# A helical minibinder against an Acidobacteriota protein

The starting design is a 67-residue minibinder that rests mainly on its first two helices. Its target is a mannosyl-glycoprotein endo-beta-N-acetylglucosamidase-like domain-containing protein from Acidobacteriota, possibly a single domain of it. All structures and binding effects described here are computed, not measured.

Target sequence: MRNVLPFHATVLIGLSLYPKTTADLKRPAIVDVKPPAPDVRVAKLEAFFNSYHCPSPLYISEYLGAADRYNIDYRLLPALSVLESTCCLHHIRNNHWGWDSARTGFESVPSGIDFVARQLAQGRYYRGKTLDEKLRAYNPNPQYVREVKQLMLKIDS

Starting design: QLVDVLLSLSEKERRAYFEFRYVQRRVWREKGNASKEDKAEYKRLKKKVRKIFKKHGATKLFEELLQ

This is the structural model for those sequences.
Amino acid sequence: MRNVLPFHATVLIGLSLYPKTTADLKRPAIVDVKPPAPDVRVAKLEAFFNSYHCPSPLYISEYLGAADRYNIDYRLLPALSVLESTCCLHHIRNNHWGWDSARTGFESVPSGIDFVARQLAQGRYYRGKTLDEKLRAYNPNPQYVREVKQLMLKIDS
Amino acid sequence: QLVDVLLSLSEKERRAYFEFRYVQRRVWREKGNASKEDKAEYKRLKKKVRKIFKKHGATKLFEELLQ
């Protein structure tokens, strides 16, 4: 019983074309389970994007998930996306945030959200910095800091 | 204010605006050490985008981007 599989493959096959069927079947039949309380940030981001007539998808759950994962202000990337892509009307290769002066692309918008959020929280040139310092590192134009912060304030009703 | 102007631009005008801001970032990061090509492109795009913003009644906003 010592067949060494060529690694290469394949141990990843166990990763799941199958949902967690057993857990689903064993979930308690709680008839009146309350849904989680609405995340008020959803409505704030929705109103913000709608005020600019941004087309769907808005990626709100991805923005909130990344902000919570990396402990950054949830308003930051949505404000950047509106400012740097005009609600995706101008972007190259799913880069809505002007990352690397748009020289970098992403395989998907959600992967770009996760990557940029992680860099702003943990990246060598950003970690430990204040918002103002992060924004100046992101774009040294002084007007940029004001523009991003004004957009962030607009999200915060 | 800026985003509202950007939404009003044509696709071609918006492309020129972003090209200008990308070159502006490079020139400003390199302060004094930017290549001759980047400096020339910055000057060319600045003139082009200034005319676009003037056409859309946004001259003052454009001048704020140059600070």

Residues belong to the binder unless marked as the target's. On helix 1, L2, V3, L6 and L7 cover a patch formed by target Y52, V82, L83, T86, E147 and L151. On helix 2, R14 and F18 lie along the target's E84–H90 stretch, R25 forms a salt bridge with target E84, and Q24, W28 and R29 meet the target's A137–P142 segment. The backbone of L65, on helix 4, hydrogen-bonds to target N141.

Each variant is made from, and compared with, the baseline: the best design so far.

## 1. R14→Y + R29→N

With R14→Y + R29→N, predicted binding goes down sharply. In the baseline, R14 lies against target T86, L89 and H90, while R29 hydrogen-bonds to the backbone of target A137 and Y138. The variant cannot be placed reliably, so its contacts are unknown and neither substitution can be singled out.

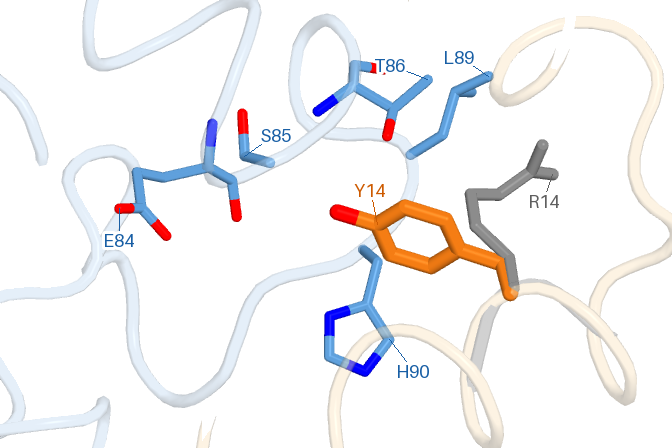
R14→Y overlaid on the baseline pose, with the old side chain gray, the new one orange, and target residues, including T86, L89 and H90, blue. Each close-up shows one of several predicted models, with close polar atoms joined by dashes; the text goes by what most predictions agree on, which may be fewer bonds.

## 2. F18→L + R29→L

If F18→L + R29→L is introduced, the predicted verdict is impaired binding. L18 keeps the phenylalanine's contact with target H90 but loses target E84 and S85. L29 still meets target P140, but its side chain cannot make arginine's hydrogen bonds. New bonds from Y22 and R25 to the target backbone apparently do not compensate.

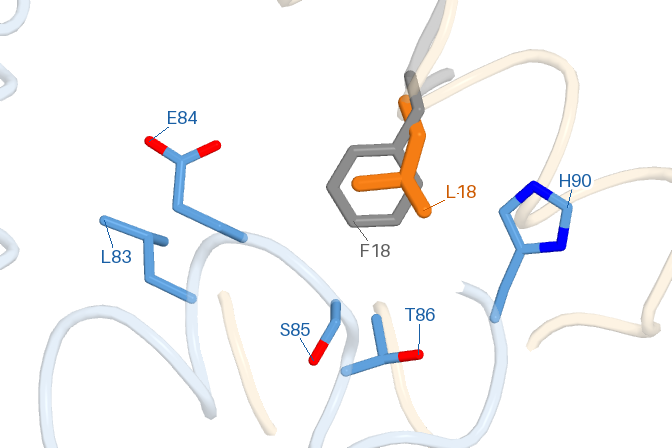
F18→L beside target E84, S85 and H90.

## 3. R15→E + F18→W

Of the baseline and the R15→E + F18→W variant, the better predicted binder is the baseline. Position 15 only grazes target H90 in either form. W18 keeps the phenylalanine's contacts, reaches target L83 and hydrogen-bonds to target T86. However, L2 and L6 lose their packing, suggesting that the larger ring may fit at the expense of helix 1.

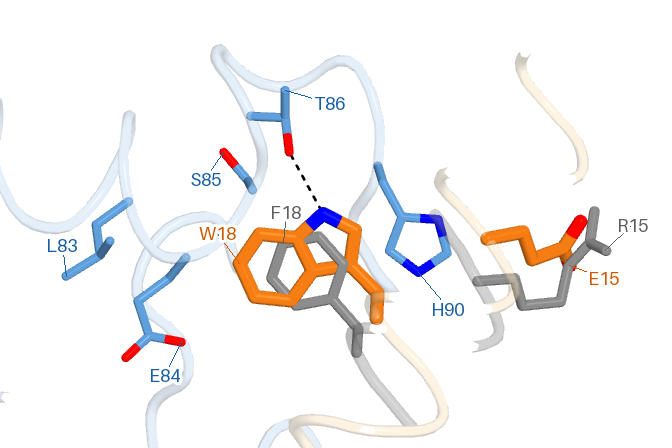
F18→W and R15→E with target L83, E84, S85, T86 and H90.

## 4. F18→W + R25→H

Against the baseline, F18→W + R25→H is predicted to bind far more weakly. No dependable pose emerges. Histidine is shorter than arginine and mostly neutral, so it probably cannot maintain the salt bridge to target E84, although the bulky tryptophan may share the blame.

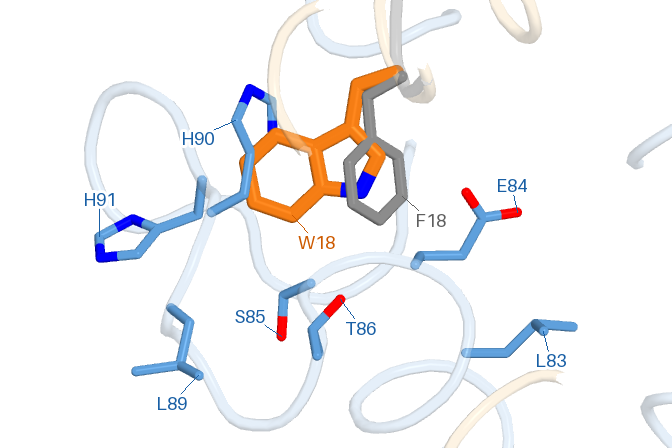
F18→W overlaid on the baseline pose, near target E84, S85, T86 and H90.

## 5. E11→Q + Q24→V

The E11→Q + Q24→V variant is expected to bind more loosely than the baseline. Position 11 has no lasting target contact before or after. Q24 hydrogen-bonds to target N141, whereas the short, nonpolar valine makes no stable contact, so that lost bond is the likelier cause.

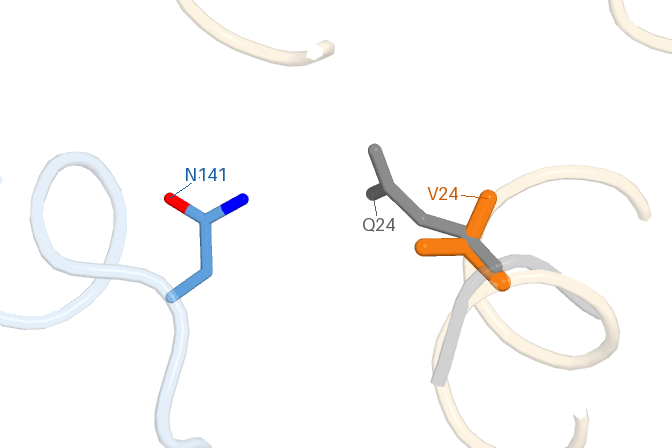
Q24→V beside target N141.

## 6. L7→A + R29→F

With L7→A + R29→F, computed binding falls steeply, and the variant's placement is uncertain. Alanine removes most of the side chain that rests on target Y52 and T86, and phenylalanine cannot reproduce R29's hydrogen bonds to the target backbone. Either loss could contribute.

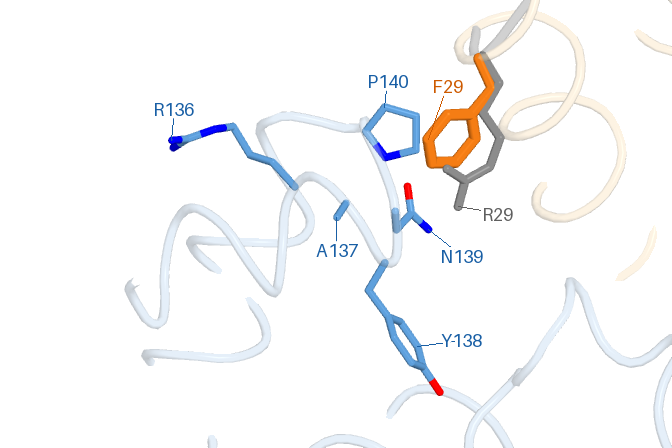
R29→F overlaid on the baseline pose, near target A137, Y138 and P140.

## 7. V3→T + R15→N

Introducing V3→T + R15→N is predicted to impair binding. V3 sits among target Y52, V82, L83 and L151, while R15 is peripheral. Threonine has valine's shape but would bring a hydroxyl into this hydrophobic patch. That explanation is tentative, since the variant has no reliable pose.

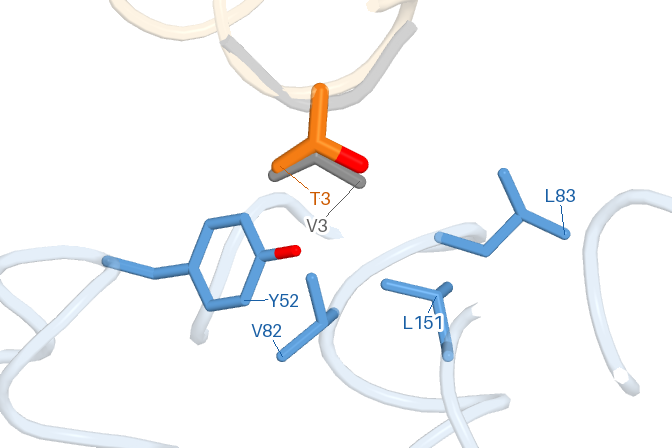
V3→T with target Y52, V82, L83 and L151.

## 8. Q1→D + F18→H

Between the baseline and Q1→D + F18→H, the prediction favors the variant. At the amino terminus, D1 hydrogen-bonds to target Y52, where glutamine has no steady partner. H18 preserves the ring contacts with target E84, S85 and H90 and adds hydrogen bonds to target T86 and the backbone of target E84. A compact polar ring seems to suit this polar surface, though either substitution may supply the gain. Both enter the baseline.

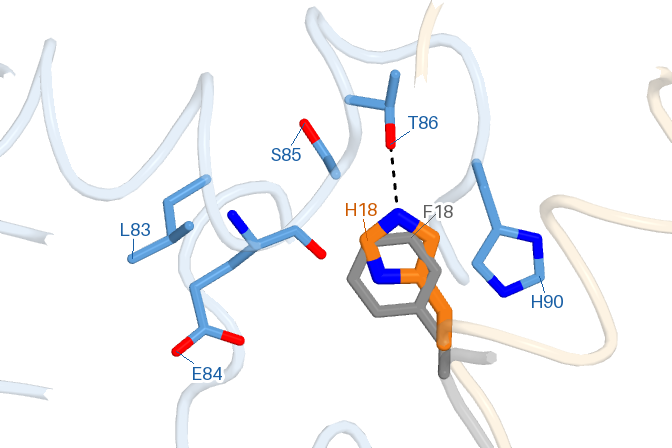
F18→H beside target E84, S85, T86 and H90.

## 9. L2→I + E30→Y

Compared with the new baseline, L2→I + E30→Y is about equivalent in predicted binding. Either side chain at position 2 merely brushes target L83 and E147, and position 30 remains without a steady contact. Neither substitution is kept.

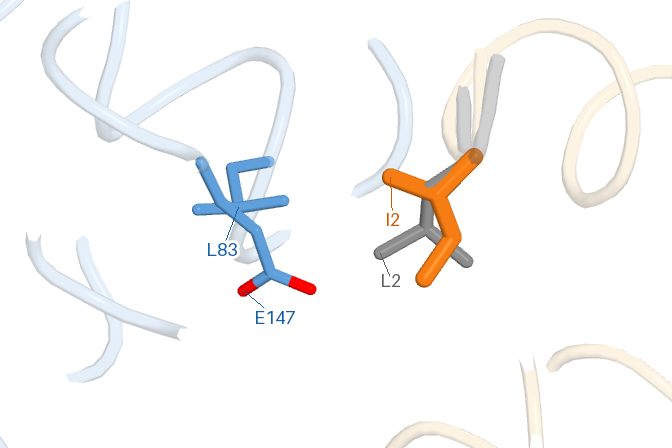
L2→I near target L83 and E147.

## 10. R14→Q + H18→Y

The R14→Q + H18→Y variant is modelled as a much looser binder than the baseline. Q14 gives up arginine's packing against target T86 and L89 for glancing contacts. Y18 hydrogen-bonds to target L83 and T86 but loses the bond to target E84, and L6 leaves target T86. As with tryptophan, a large ring at position 18 may disturb helix 1.

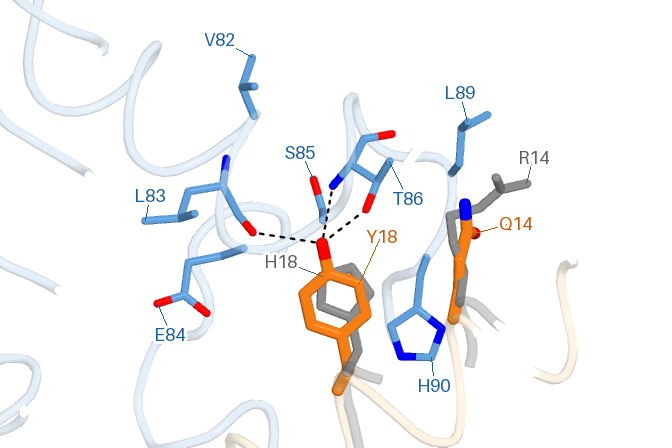
H18→Y and R14→Q with target L83, E84, T86, L89 and H90.

## 11. D1→R + Q24→N

With D1→R + Q24→N, predicted binding drops greatly. R1 loses the hydrogen bond to target Y52, and N24 loses the one to target N141. Asparagine retains the amide but is one carbon shorter, which suggests that reach matters. A baseline salt bridge between R21 and target E147 also disappears.

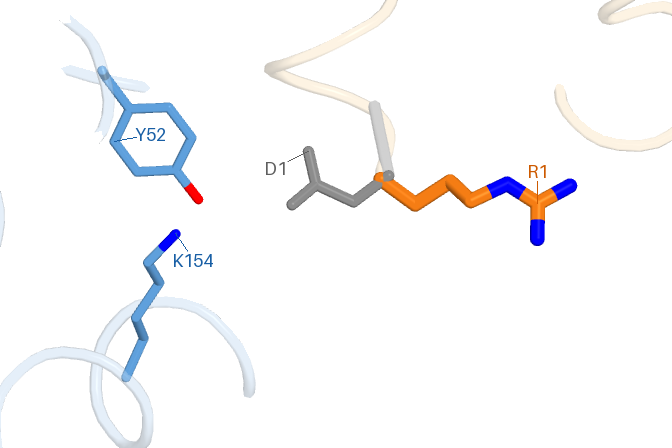
D1→R near target Y52 and K154.

## 12. R14→M + Q24→I

If R14→M + Q24→I is introduced, binding is expected to suffer. Methionine covers target T86 and L89 as arginine does, and adds target H90. Isoleucine only skims target N141, with no hydrogen bond. This points again to position 24, although no variant changes it alone.

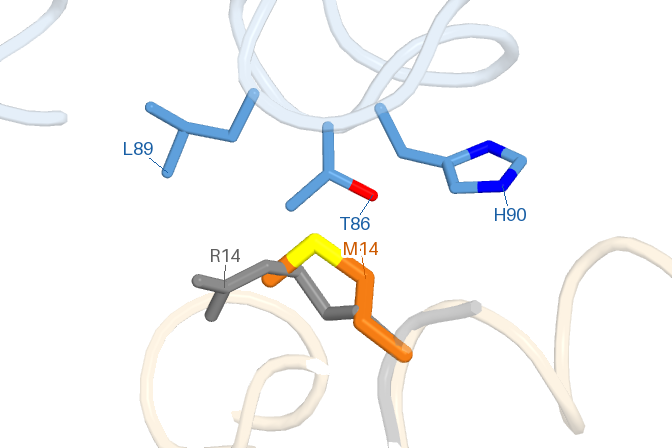
R14→M beside target T86, L89 and H90.

## 13. R25→L + E64→Q

Of the baseline and R25→L + E64→Q, the baseline is by far the better predicted binder. L25 rests against target N139 and P140 but has no charge to pair with target E84. Position 64, on helix 4, keeps its marginal contact with target Q143, so the lost salt bridge is the probable cause.

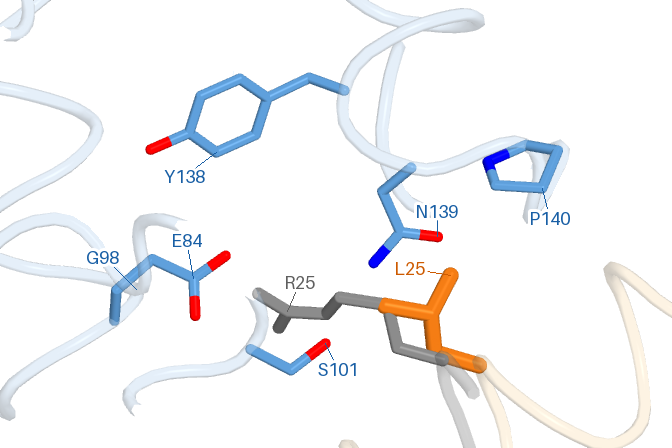
R25→L with target E84, S101, N139 and P140.

## 14. L7→H + E19→S

Set against the baseline, L7→H + E19→S is much weaker in computed binding. H7 retains leucine's contacts with target Y52 and T86, adding target C87 and a hydrogen bond to the backbone of target Y52. S19 loses only faint contacts with target H90 and I92. The contacts do not explain the drop; burying a polar ring in place of leucine is one possible cost.

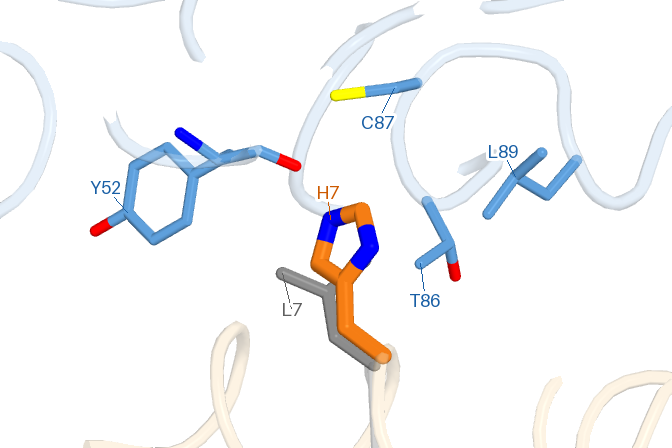
L7→H beside target Y52, T86 and C87.

## 15. R21→Y + R29→Y

The R21→Y + R29→Y variant is predicted to hold the target less tightly than the baseline. Y21 trades the salt bridge with target E147 for hydrogen bonds to target E84 and N139. Y29 stays on target P140 but loses the bond to target Y138. Elsewhere, L65 loses its bond to target N141, and the losses appear to outweigh the gains.

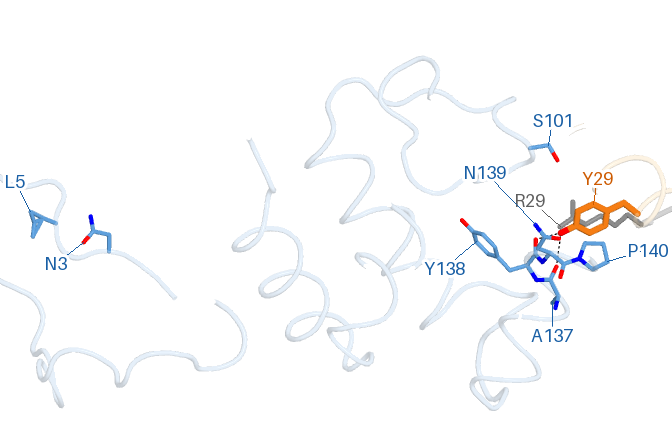
R29→Y near target A137, Y138 and P140.

## 16. W28→M + R29→Q

With W28→M + R29→Q, predicted binding goes up. M28 keeps target P140 and N141 but lets go of target P142. Q29 stays against target P140 without arginine's bond to target Y138. These reduced contacts do not account for the gain, but they suggest that the bond is dispensable. Both substitutions join the baseline.

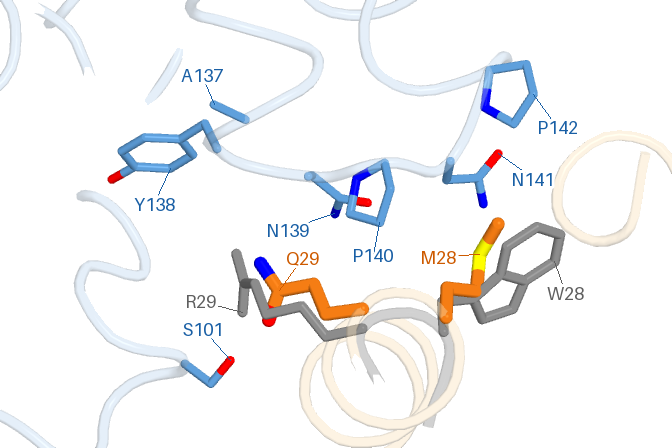
W28→M and R29→Q with target Y138, P140, N141 and P142.

## 17. D4→G + E19→P

If D4→G + E19→P is introduced, the predicted verdict is essentially no change. G4 loses a light touch on target Y52, P19 gains one on target H90, and R26 settles against target S101 and R103. Glycine and proline usually destabilize helices, but no net penalty shows here. The baseline stands.

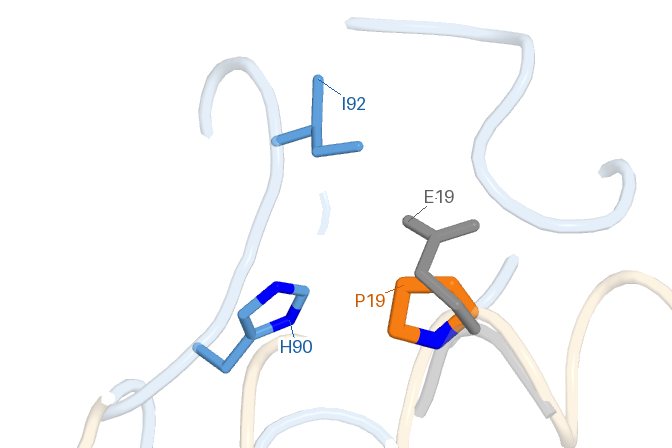
E19→P near target H90 and I92.

## 18. H18→T + R25→H

Between the baseline and H18→T + R25→H, the prediction strongly favors the baseline. Both original residues engage target E84, H18 through its backbone and R25 through its carboxylate. Shortening both plausibly releases that hold, though the variant yields no trustworthy pose to confirm it.

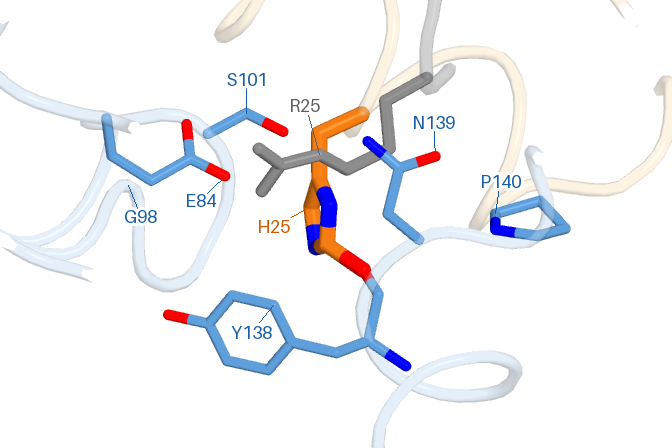
R25→H with target E84, G98 and N139.

## 19. L2→I + L6→A

Relative to the baseline, L2→I + L6→A is predicted to bind more strongly. I2 remains marginal, and A6 still contacts target T86. V3 regains its contact with target L83, lost in variant 8, and Y22 hydrogen-bonds to the backbone of target E84. Since variant 9 carries L2→I without benefit, the small alanine may be what lets the helices settle, but the backgrounds differ. Both substitutions are kept.

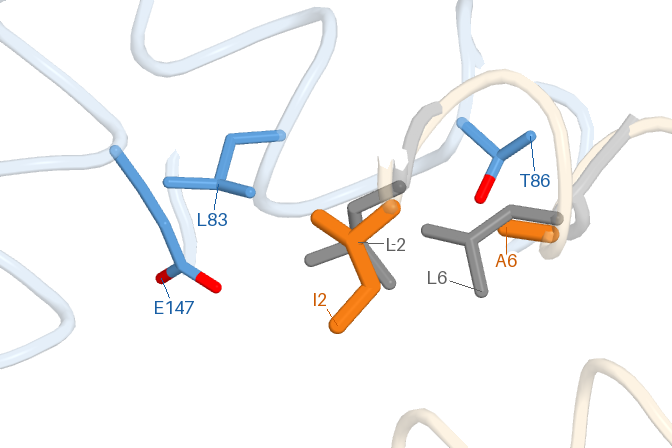
L2→I and L6→A with target L83, T86 and E147.

## The final design

The best design overall is variant 19: DIVDVALSLSEKERRAYHEFRYVQRRVMQEKGNASKEDKAEYKRLKKKVRKIFKKHGATKLFEELLQ

It carries Q1→D + L2→I + L6→A + F18→H + W28→M + R29→Q. Its interface is modelled with confidence, and its predicted binding is far better than that of the starting design.

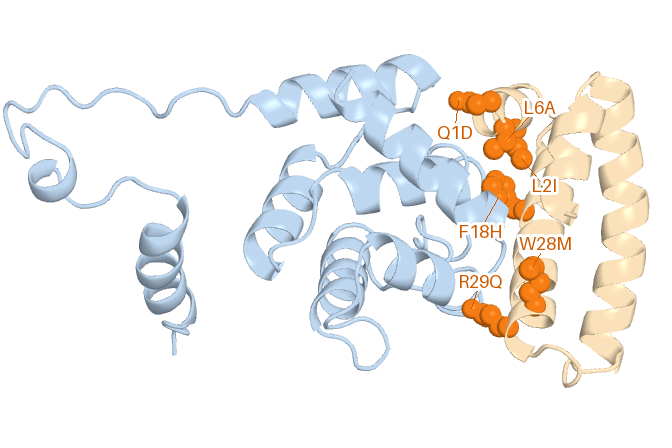
The final complex, with the target pale blue, the binder pale orange and side chains that differ from the start as orange spheres.

## What this target wants

The predictions favor a polar center on helix 2, built around target E84. Arginine at position 25 supplies the salt bridge, and histidine at 18 combines ring packing with hydrogen bonds to target E84 and T86. Nearby, glutamine at 24 reaches target N141, arginine at 21 pairs with target E147, tyrosine at 22 covers target H90, S101 and A102, and a long side chain at 14 lies on target T86 and L89.

On helix 1, they favor nonpolar V3 and L7 against the patch around target Y52, with a small residue at 6 and, just before the helix, aspartate at 1 to bond with that tyrosine. Beside target P140, methionine and glutamine at 28 and 29 together do better than tryptophan and arginine.

The predictions disfavor variants that remove R25, shorten Q24 or make it nonpolar, put polar groups at 3 or 7, or place leucine, threonine or a large ring at 18. Because substitutions come in pairs, these single-position preferences remain inferences. Extra contacts alone are a poor guide: several variants add hydrogen bonds and still lose predicted binding.